# Antibody substitutions at a site on replication factor A protein 3

A tyrosine on a β-strand is the landmark of this site on replication factor A protein 3 from Plasmodiidae, offering a binder an aromatic ring, a hydroxyl group and a stretch of backbone. A short helix with charged side chains and an acidic loop lie nearby.

Target sequence: MDNMDEENNYNFHESNEVNYNEEFAQIKVGQLISEKYLADFINKDIFFIGEIMNIEGNVINVKSVNGNYVDCILKDNNFNTDSKYIGIKGIVSDDLKIIETRGIVLLQDINFEIVNDYINISMENKDSEVFIPSY

The binder is an antibody Fv with these starting heavy and light chains: VH: EVQLVQSGAEVKKPGSSVKVSCKASGYTFTRYYYSWVRQAPGQGLEWMGEIIADNGITYYAQKFQGRVTITADESTSTAYMELSSLRSEDTAVYYCARIFLTLTSGVDYWGQGTLVTVSS VL: NFMLTQPHSVSESPGKTVTISCTRSSGSIIAFLLQWYQQRPGSAPTTVIYRAKYRPSGVPDRFSGSIDSSSNSASLTISGLKTEDEADYYCQSSDLRLYIRVFGGGTKLTVL

A model of the two together, with the target as the first chain:
Amino acid sequence: MDNMDEENNYNFHESNEVNYNEEFAQIKVGQLISEKYLADFINKDIFFIGEIMNIEGNVINVKSVNGNYVDCILKDNNFNTDSKYIGIKGIVSDDLKIIETRGIVLLQDINFEIVNDYINISMENKDSEVFIPSY
Amino acid sequence: EVQLVQSGAEVKKPGSSVKVSCKASGYTFTRYYYSWVRQAPGQGLEWMGEIIADNGITYYAQKFQGRVTITADESTSTAYMELSSLRSEDTAVYYCARIFLTLTSGVDYWGQGTLVTVSS
Amino acid sequence: NFMLTQPHSVSESPGKTVTISCTRSSGSIIAFLLQWYQQRPGSAPTTVIYRAKYRPSGVPDRFSGSIDSSSNSASLTISGLKTEDEADYYCQSSDLRLYIRVFGGGTKLTVL
């Protein structure tokens, strides 16, 4: 509910404020996944968190929370940042890349172990009637 | 020129260990995963495991879990596979295989193979 | 885990076309995770198709690959067969959730 607290919790929330103004209206975020689930989400909206390893124009190589590498295609053809971590709102392509469609989030101090645990739990319970992800 | 050169053939006794090396040259070693694939005489290819050279993370086939150790030494551009508690059915040619650093890549270069013979 | 099933052997005459199948037992076959390797007797394998349909540099265009989602299978097609194509052929795919690679059982191609 409250996402104003910490950088470590920012992965699932876009705002630190309860009464978000119009410029920061709630952004619909796709399912948070890691690279191990890419084949399950081809052509679907996802949110992907990782460490920026290399930047060449609009292509970035991102290390996943599991330590594997995924190529991501951003909208910005001249992307550059000092941030270590990134969240990408996009679609999984047929060649298992992440194509940004709805923006990025530059992230600080991310606990990959906690993020990975959340992802795995949510995927193991994805089809459960008890666990239904919210958009 | 890209090369993957493996160590020479070995004859081993049951219960011992073998460590096969795979020396890379002609490219940036850490831009790749290194897989190990074996082939027993007259049989097909069998994946054993792999290492991500950049960060040392390893994955092993369930069959070999606990007996195989895969390592990489960036300073010598060399990948290693060690198989312990050898049995006669471990007699095979052992290949190292290079995979470009993305999840969807397959093998783009194979080493020449190393014959390991396990006999009493 | 899944298996990749290939015919044990196929044969065909020089100049003809052969197709080698590779069927995945469980889970959907994913084109970008599927490769084909050629192994001539006494030699290391070499890659002839990657990502189901792409040829590495130096592989003749008479080698082609395809996917059939309805049968959950891939095919390697070799047209204009030459005696040098006589080899064992392996398909290979991956399970991203388990971080494993799986080879098919292999197909011996004889060119008569």
């Amino acid at each position: 509910m409250d996402n104003m607290d910490e950088e470590n919790n920012y992965n699932f929330h876009e705002s630190n404020e309860v009464n978000y103004n119009e410029e920061f209206a709630q952004i619909k975020v796709g399912q948070l996944i890691s690279e191990k689930y890419l084949a399950d989400f081809i052509n679907k909206d996802i949110f992907f968190i990782g460490e920026i390893m290399n930047i060449e124009g609009n292509v970035i190589n991102v290390k996943s929370v599991n330590g594997n590498y995924v190529d991501c295609i951003l909208k910005d053809n001249n992307f550059n940042t000092d941030s270590k971590y990134i969240g990408i709102k996009g679609i999984v392509s047929d060649d298992l890349k992440i194509i940004e469609t709805r923006g990025i989030v530059l992230l600080q101090d991310i606990n990959f172990e906690i993020v990975n645990d959340y992802i795995n739990i949510s995927m193991e319970n994805k089809d459960s009637e008890v666990f239904i992800p919210s958009y | 020129e890209v090369q993957l050169v493996q160590s020479g053939a070995e004859v081993k006794k049951p219960g011992s260990s073998v460590k096969v090396s795979c020396k890379a040259s002609g490219y940036t070693f850490t831009r790749y995963y290194y897989s190990w694939v074996r082939q027993a005489p007259g049989q097909g290819l069998e994946w054993m495991g792999e290492i991500i050279a950049d960060n040392g993370i390893t994955y092993y086939a369930q069959k070999f879990q606990g007996r195989v150790t895969i390592t990489a030494d960036e300073s010598t551009s060399t990948a290693y596979m060690e198989l312990s508690s050898l049995r006669s059915e471990d007699t095979a040619v052992y290949y190292c295989a290079r995979i470009f650093l993305t999840l969807t890549s397959g093998v783009d270069y194979w080493g020449q193979g190393t014959l390991v013979t396990v006999s009493s | 885990n899944f298996m990749l099933t290939q015919p044990h052997s196929v044969s065909e005459s020089p100049g003809k076309t052969v197709t080698i199948s590779c069927t995945r037992s469980s889970g959907s076959i994913i084109a970008f995770l599927l490769q084909w390797y050629q192994q001539r007797p006494g030699s290391a394998p070499t890659t002839v198709i990657y990502r189901a349909k792409y040829r590495p540099s130096g592989v003749p265009d008479r080698f082609s690959g395809s996917i059939d989602s309805s049968s959950n299978s891939a095919s390697l097609t070799i047209s204009g067969l030459k005696t040098e194509d006589e080899a064992d052929y392996y398909c290979q795919s991956s399970d991203l959730r388990l971080y494993i690679r799986v080879f098919g059982g292999g197909t011996k191609l004889t060119v008569l």

All structures and binding outcomes described here come from computation, not from measurement. Residues are numbered sequentially along each chain, without an antibody numbering scheme.

In the starting design, the heavy-chain loops gather around target Gly67, Asn68 and Tyr69. Light CDR-L3 meets the target helix from Glu35 to Asp40, while CDR-L1 covers target Asp94, Asp95 and Leu96. Each variant is made from the best design so far, the incumbent, and is ranked against it.

## Heavy CDR-H1 at target Asn68

Heavy Y33R ranks better than the starting design and becomes the incumbent. Arginine hydrogen-bonds to target Asn68, as tyrosine does, so the differences lie elsewhere. Heavy Leu101 gains a backbone-to-backbone hydrogen bond with target Tyr69, heavy Asp54 loses its bond to that tyrosine, and heavy Ile52 no longer rests against target Asn68 and Tyr69. The more flexible donor may let CDR-H3 settle against the strand.

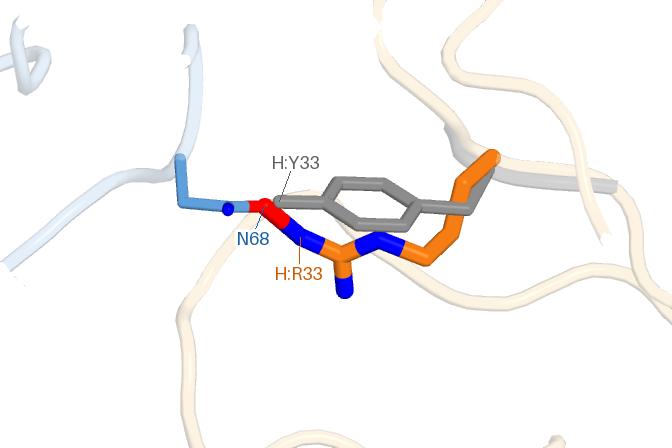
Heavy Y33R beside target Asn68, with the old binder laid onto the new pose, the old side chain in gray, the new one in orange and the target residue in blue. The close-ups each come from a single predicted structure, whose polar contacts are dashed; the text counts only contacts that most of the models share.

## The light chain at the helix and acidic loop

Light R97Y, in CDR-L3, ranks worse. Arg97 forms a salt bridge with target Asp40, lies against target Tyr37 and hydrogen-bonds through its backbone to target Lys36. Tyrosine still contacts Lys36 and Tyr37 but makes neither polar interaction, which suggests that bulk cannot replace the charge.

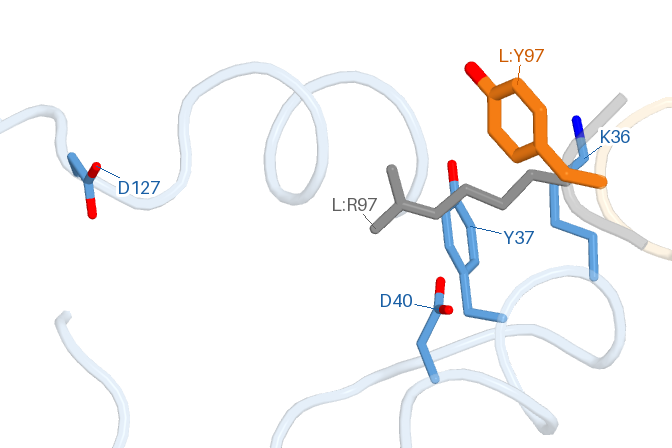
Light R97Y with target Lys36, Tyr37, Asp40 and Asp127.

Serine at the same position, light R97S, also ranks worse. The short side chain only grazes target Lys36, the salt bridge is gone and the pose shifts. Both this variant and R97Y gain a set of CDR-H2 hydrogen bonds: heavy Asp54 to target Tyr69, heavy Asn55 to the target Gly67 backbone, and heavy Tyr59 to target Asn68. These apparently do not make up for the arginine.

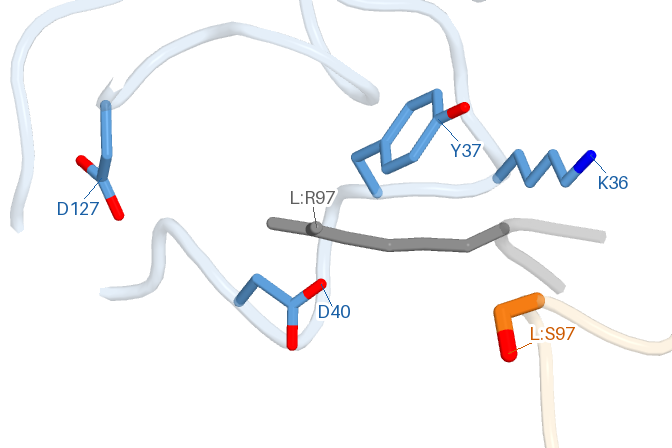
Light R97S with target Lys36, Tyr37, Asp40 and Asp127.

Light F32R, in CDR-L1, leaves the rank about the same and is not kept. Phenylalanine simply rests on target Asp95, whereas arginine adds a salt bridge to it, bonds to its backbone and reaches target Leu96. The CDR-H2 bonds appear too. However, the new charge sits near target Lys97, heavy Asp54 loses a salt bridge with target Lys63, and heavy Leu101 and light Arg97 lose their backbone bonds. Gains and costs plausibly cancel.

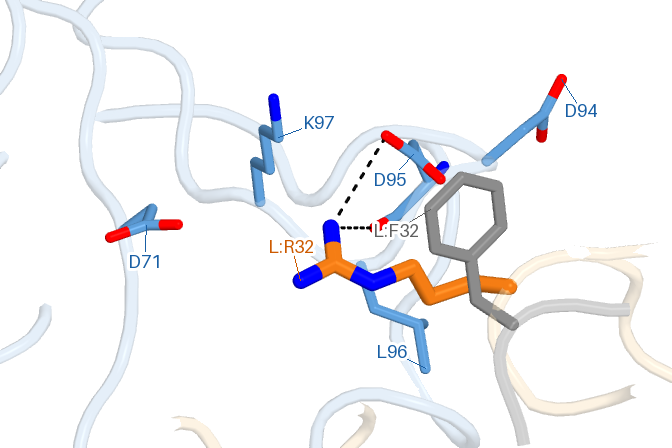
Light F32R with target Asp71, Asp94, Asp95, Leu96 and Lys97.

## Heavy CDR-H3 along the strand

The double substitution heavy L101S/light I30W ranks far worse. In the incumbent, heavy Leu101 holds target Tyr69 through packing and a backbone bond, and light Ile30 touches target Ala39. The variant cannot be placed reliably on the target. Lost nonpolar surface or crowding by tryptophan could be responsible, but neither substitution is tested alone.

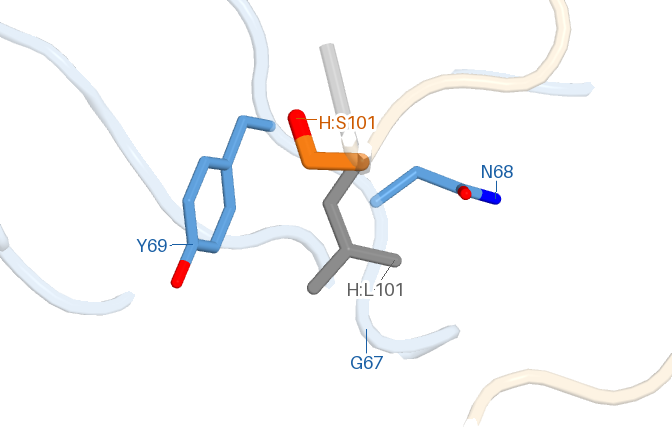
Heavy L101S with target Gly67, Asn68 and Tyr69, the variant laid onto the earlier design's pose.

With heavy T102W, the design ranks worse. Threonine only brushes target Tyr69, while tryptophan packs against target Asp71. Heavy Asp54 regains its bond to target Tyr69, but heavy Leu101 and Leu103 lose their backbone bonds to it, and light Arg97 loses its own to target Lys36. The large ring may pull the loop out of line with the strand.

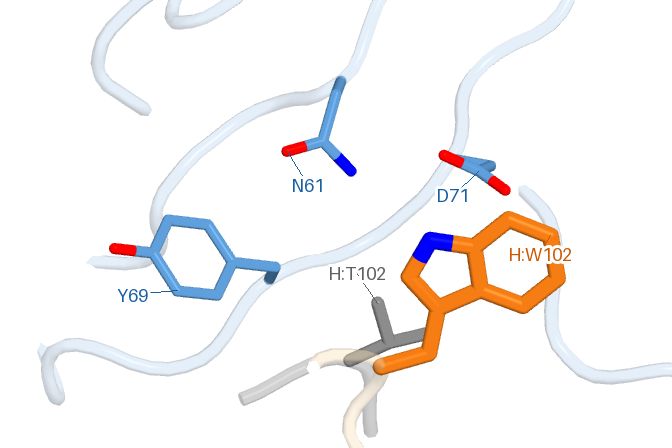
Heavy T102W with target Asn61, Tyr69 and Asp71.

Heavy T102Y ranks about level with the incumbent, so threonine stays. Tyrosine hydrogen-bonds to target Asn61 and Asp71 and lies along target Tyr69, Val70 and Asp71. The pose shifts and the CDR-H2 bonds form, but the heavy chain gives up the Asp54 salt bridge, the Leu101 backbone bond and Leu103's contact with target Glu35. A richer local fit seems to be paid for elsewhere.

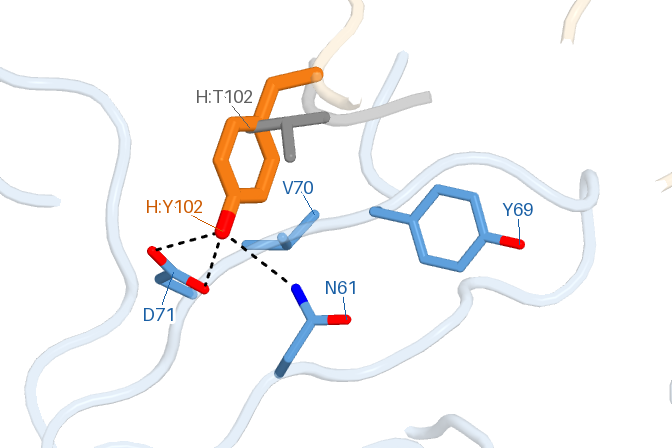
Heavy T102Y with target Asn61, Tyr69, Val70 and Asp71.

## Light CDR-L3 against the helix

Light Y99K ranks far worse. Tyr99 spans two parts of the target, hydrogen-bonding to Glu35 in the helix and Asn66 in a loop while packing against Lys36 and Asn66. With lysine, no dependable pose emerges. Although lysine could in principle pair with the glutamate, the ring and hydroxyl appear to matter more.

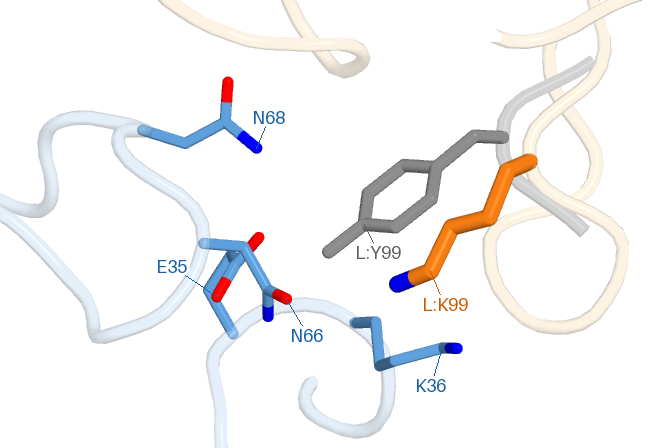
Light Y99K with target Glu35, Lys36, Asn66 and Asn68, the variant laid onto the earlier design's pose.

The light R97T variant ranks far worse as well. Threonine touches target Lys36 but loses arginine's contacts with target Tyr37 and Asp40, and the CDR-H2 bonds again fail to compensate. The missing salt bridge is a likely cost shared with tyrosine and serine, though the contacts do not explain why threonine fares worse than they do.

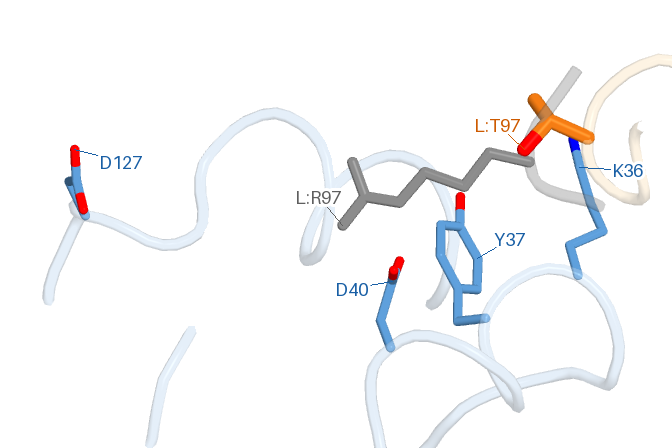
Light R97T with target Lys36, Tyr37, Asp40 and Asp127.

Heavy T102G/light R97S ranks far worse than the incumbent. In a shifted pose, light Ser97 has no lasting contact with the target, heavy Gly102 only skims target Asp40, and heavy Leu101 and Leu103 lose their backbone bonds to target Tyr69. Because R97S alone costs less, glycine may add to the damage by loosening CDR-H3, at least in this combination.

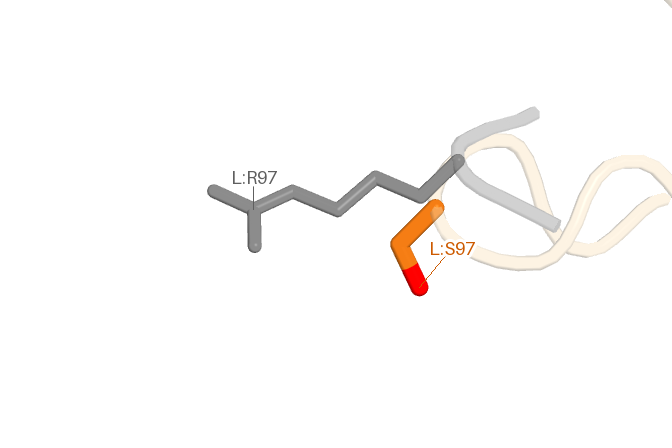
Light R97S, with the old binder laid onto the new pose and no target residue close enough to be drawn.

Light L96R also ranks far worse. The light-chain leucine lies against target Lys36, and the arginine variant has no trustworthy placement. Repulsion between the positive side chains is a reasonable inference, but there are no new contacts to check it against.

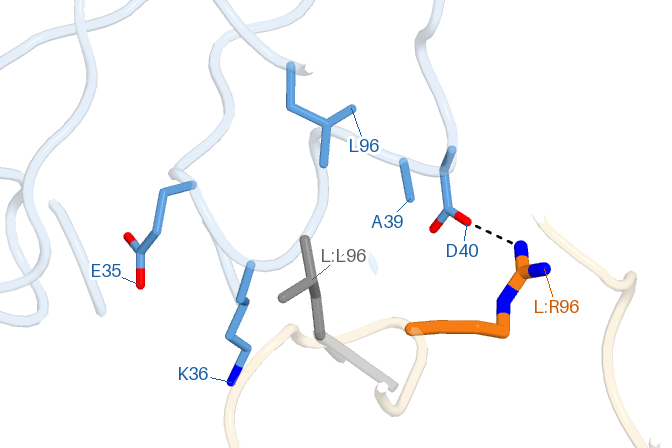
Light L96R with target Glu35, Lys36, Ala39, Asp40 and Leu96.

## Heavy CDR-H3 between helix and strand

Heavy L103V ranks better and is carried forward. Like leucine, valine contacts target Glu35 and forms a backbone bond with target Tyr69, but it trades contact with target Leu96 for target Asn68. Light Arg97 loses its backbone bond to target Lys36. The shorter, β-branched side chain favors an extended backbone, which may suit pairing with the target strand.

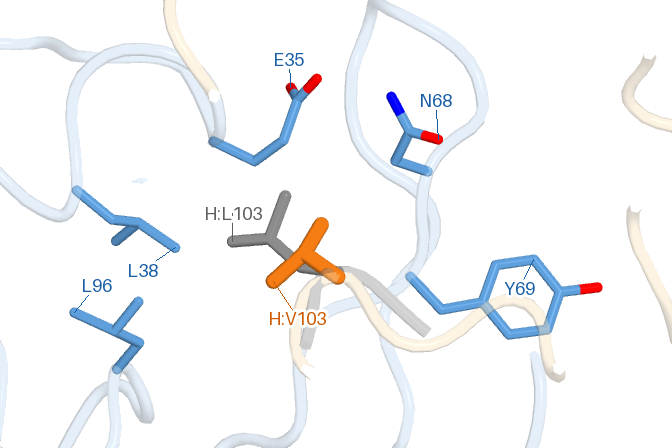
Heavy L103V with target Glu35, Leu38, Asn68, Tyr69 and Leu96.

## Light CDR-L1 at the acidic loop

Against this incumbent, light F32K ranks worse. Lysine rests on target Asp95, as phenylalanine does, without forming a salt bridge. The contacts offer no clear explanation, although an unpaired charge at the interface could be costly. Neither lysine nor arginine turns the loop's acidity into an advantage.

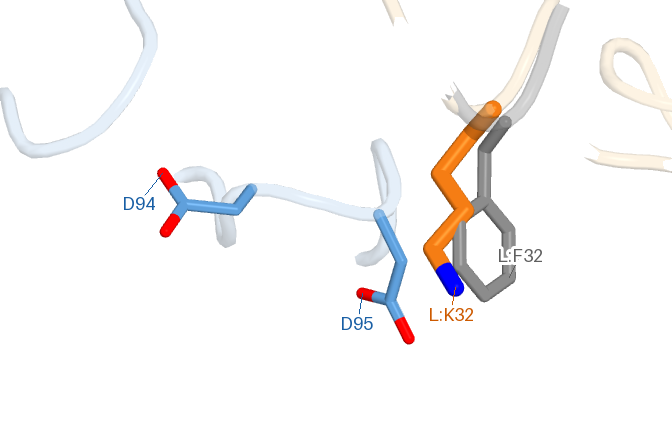
Light F32K with target Asp94 and Asp95.

Light S28K/F32A ranks better and takes over as the incumbent. Alanine keeps the contact with target Asp95 and adds target Leu96, whereas light position 28 makes no stable target contact as either serine or lysine. The CDR-H2 bonds form, while the heavy Asp54 salt bridge and heavy Leu101 backbone bond disappear. A small side chain may let CDR-L1 sit closer, and lysine may act at a distance on this acidic target, but their contributions cannot be separated.

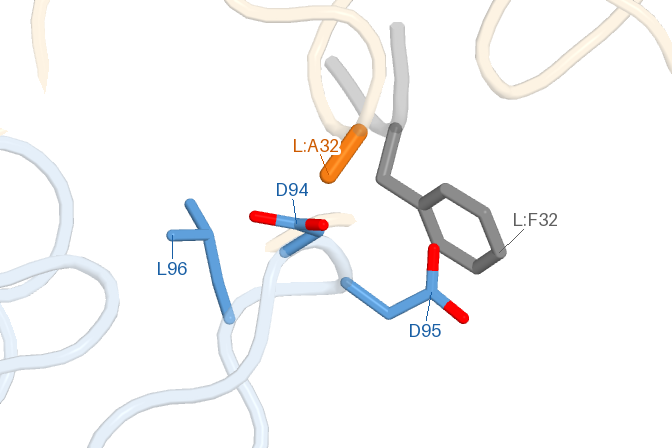
Light F32A with target Asp94, Asp95 and Leu96.

## Heavy CDR-H1 and CDR-H2 around target Asn68

Heavy R33H ranks worse, and arginine is retained. Histidine makes only glancing contact with target Asn68 in place of the hydrogen bond. Heavy Asn55 and Tyr59 lose their bonds too, and light Ile30 parts from target Ile42, although the heavy Asp54 salt bridge returns. Histidine is probably too short to reach as tyrosine and arginine do.

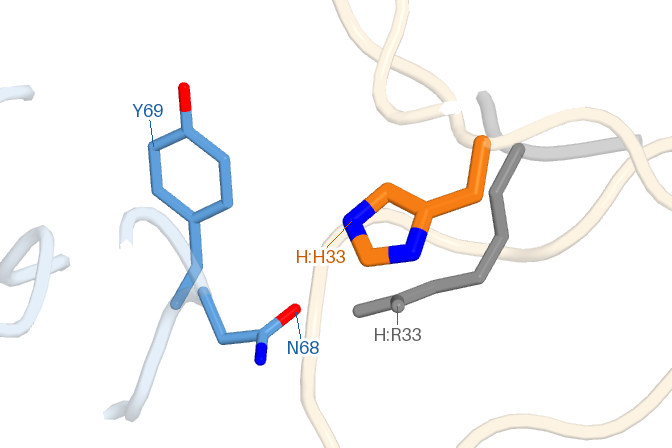
Heavy R33H with target Asn68 and Tyr69.

## The whole interface

The best design overall carries heavy Y33R/L103V and light S28K/F32A. It ranks far better than the start, and its interface is predicted with confidence.

Final sequences: VH: EVQLVQSGAEVKKPGSSVKVSCKASGYTFTRYRYSWVRQAPGQGLEWMGEIIADNGITYYAQKFQGRVTITADESTSTAYMELSSLRSEDTAVYYCARIFLTVTSGVDYWGQGTLVTVSS VL: NFMLTQPHSVSESPGKTVTISCTRSSGKIIAALLQWYQQRPGSAPTTVIYRAKYRPSGVPDRFSGSIDSSSNSASLTISGLKTEDEADYYCQSSDLRLYIRVFGGGTKLTVL

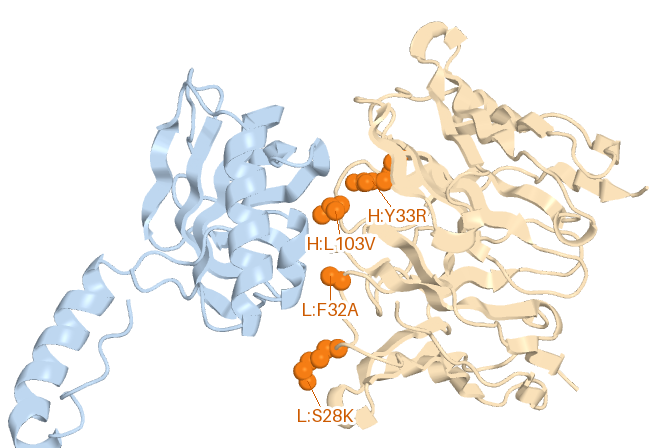
The final complex, with the target in pale blue, the binder in pale orange and the side chains that differ from the start as orange spheres.

Along the target strand, the predictions favor a long hydrogen-bond donor, arginine, at heavy 33, with leucine at heavy 101 and a compact valine at heavy 103. Heavy Asp54, Asn55 and Tyr59 add hydrogen bonds, but these occur in better and worse variants alike and are a poor guide to rank. At heavy 102, threonine suffices, tyrosine is tolerated and tryptophan is disfavored.

At the target helix, predicted binding depends on light CDR-L3: Arg97 to pair with target Asp40, Tyr99 to link target Glu35 and Asn66, and nonpolar Leu96 against target Lys36. At the acidic loop, the predictions favor alanine at light 32 together with lysine at light 28. They argue against neutral replacements for light Arg97, positive charge at light 96 or 99, histidine at heavy 33, and bulk that gains local contacts at the expense of the backbone pairing with target Tyr69.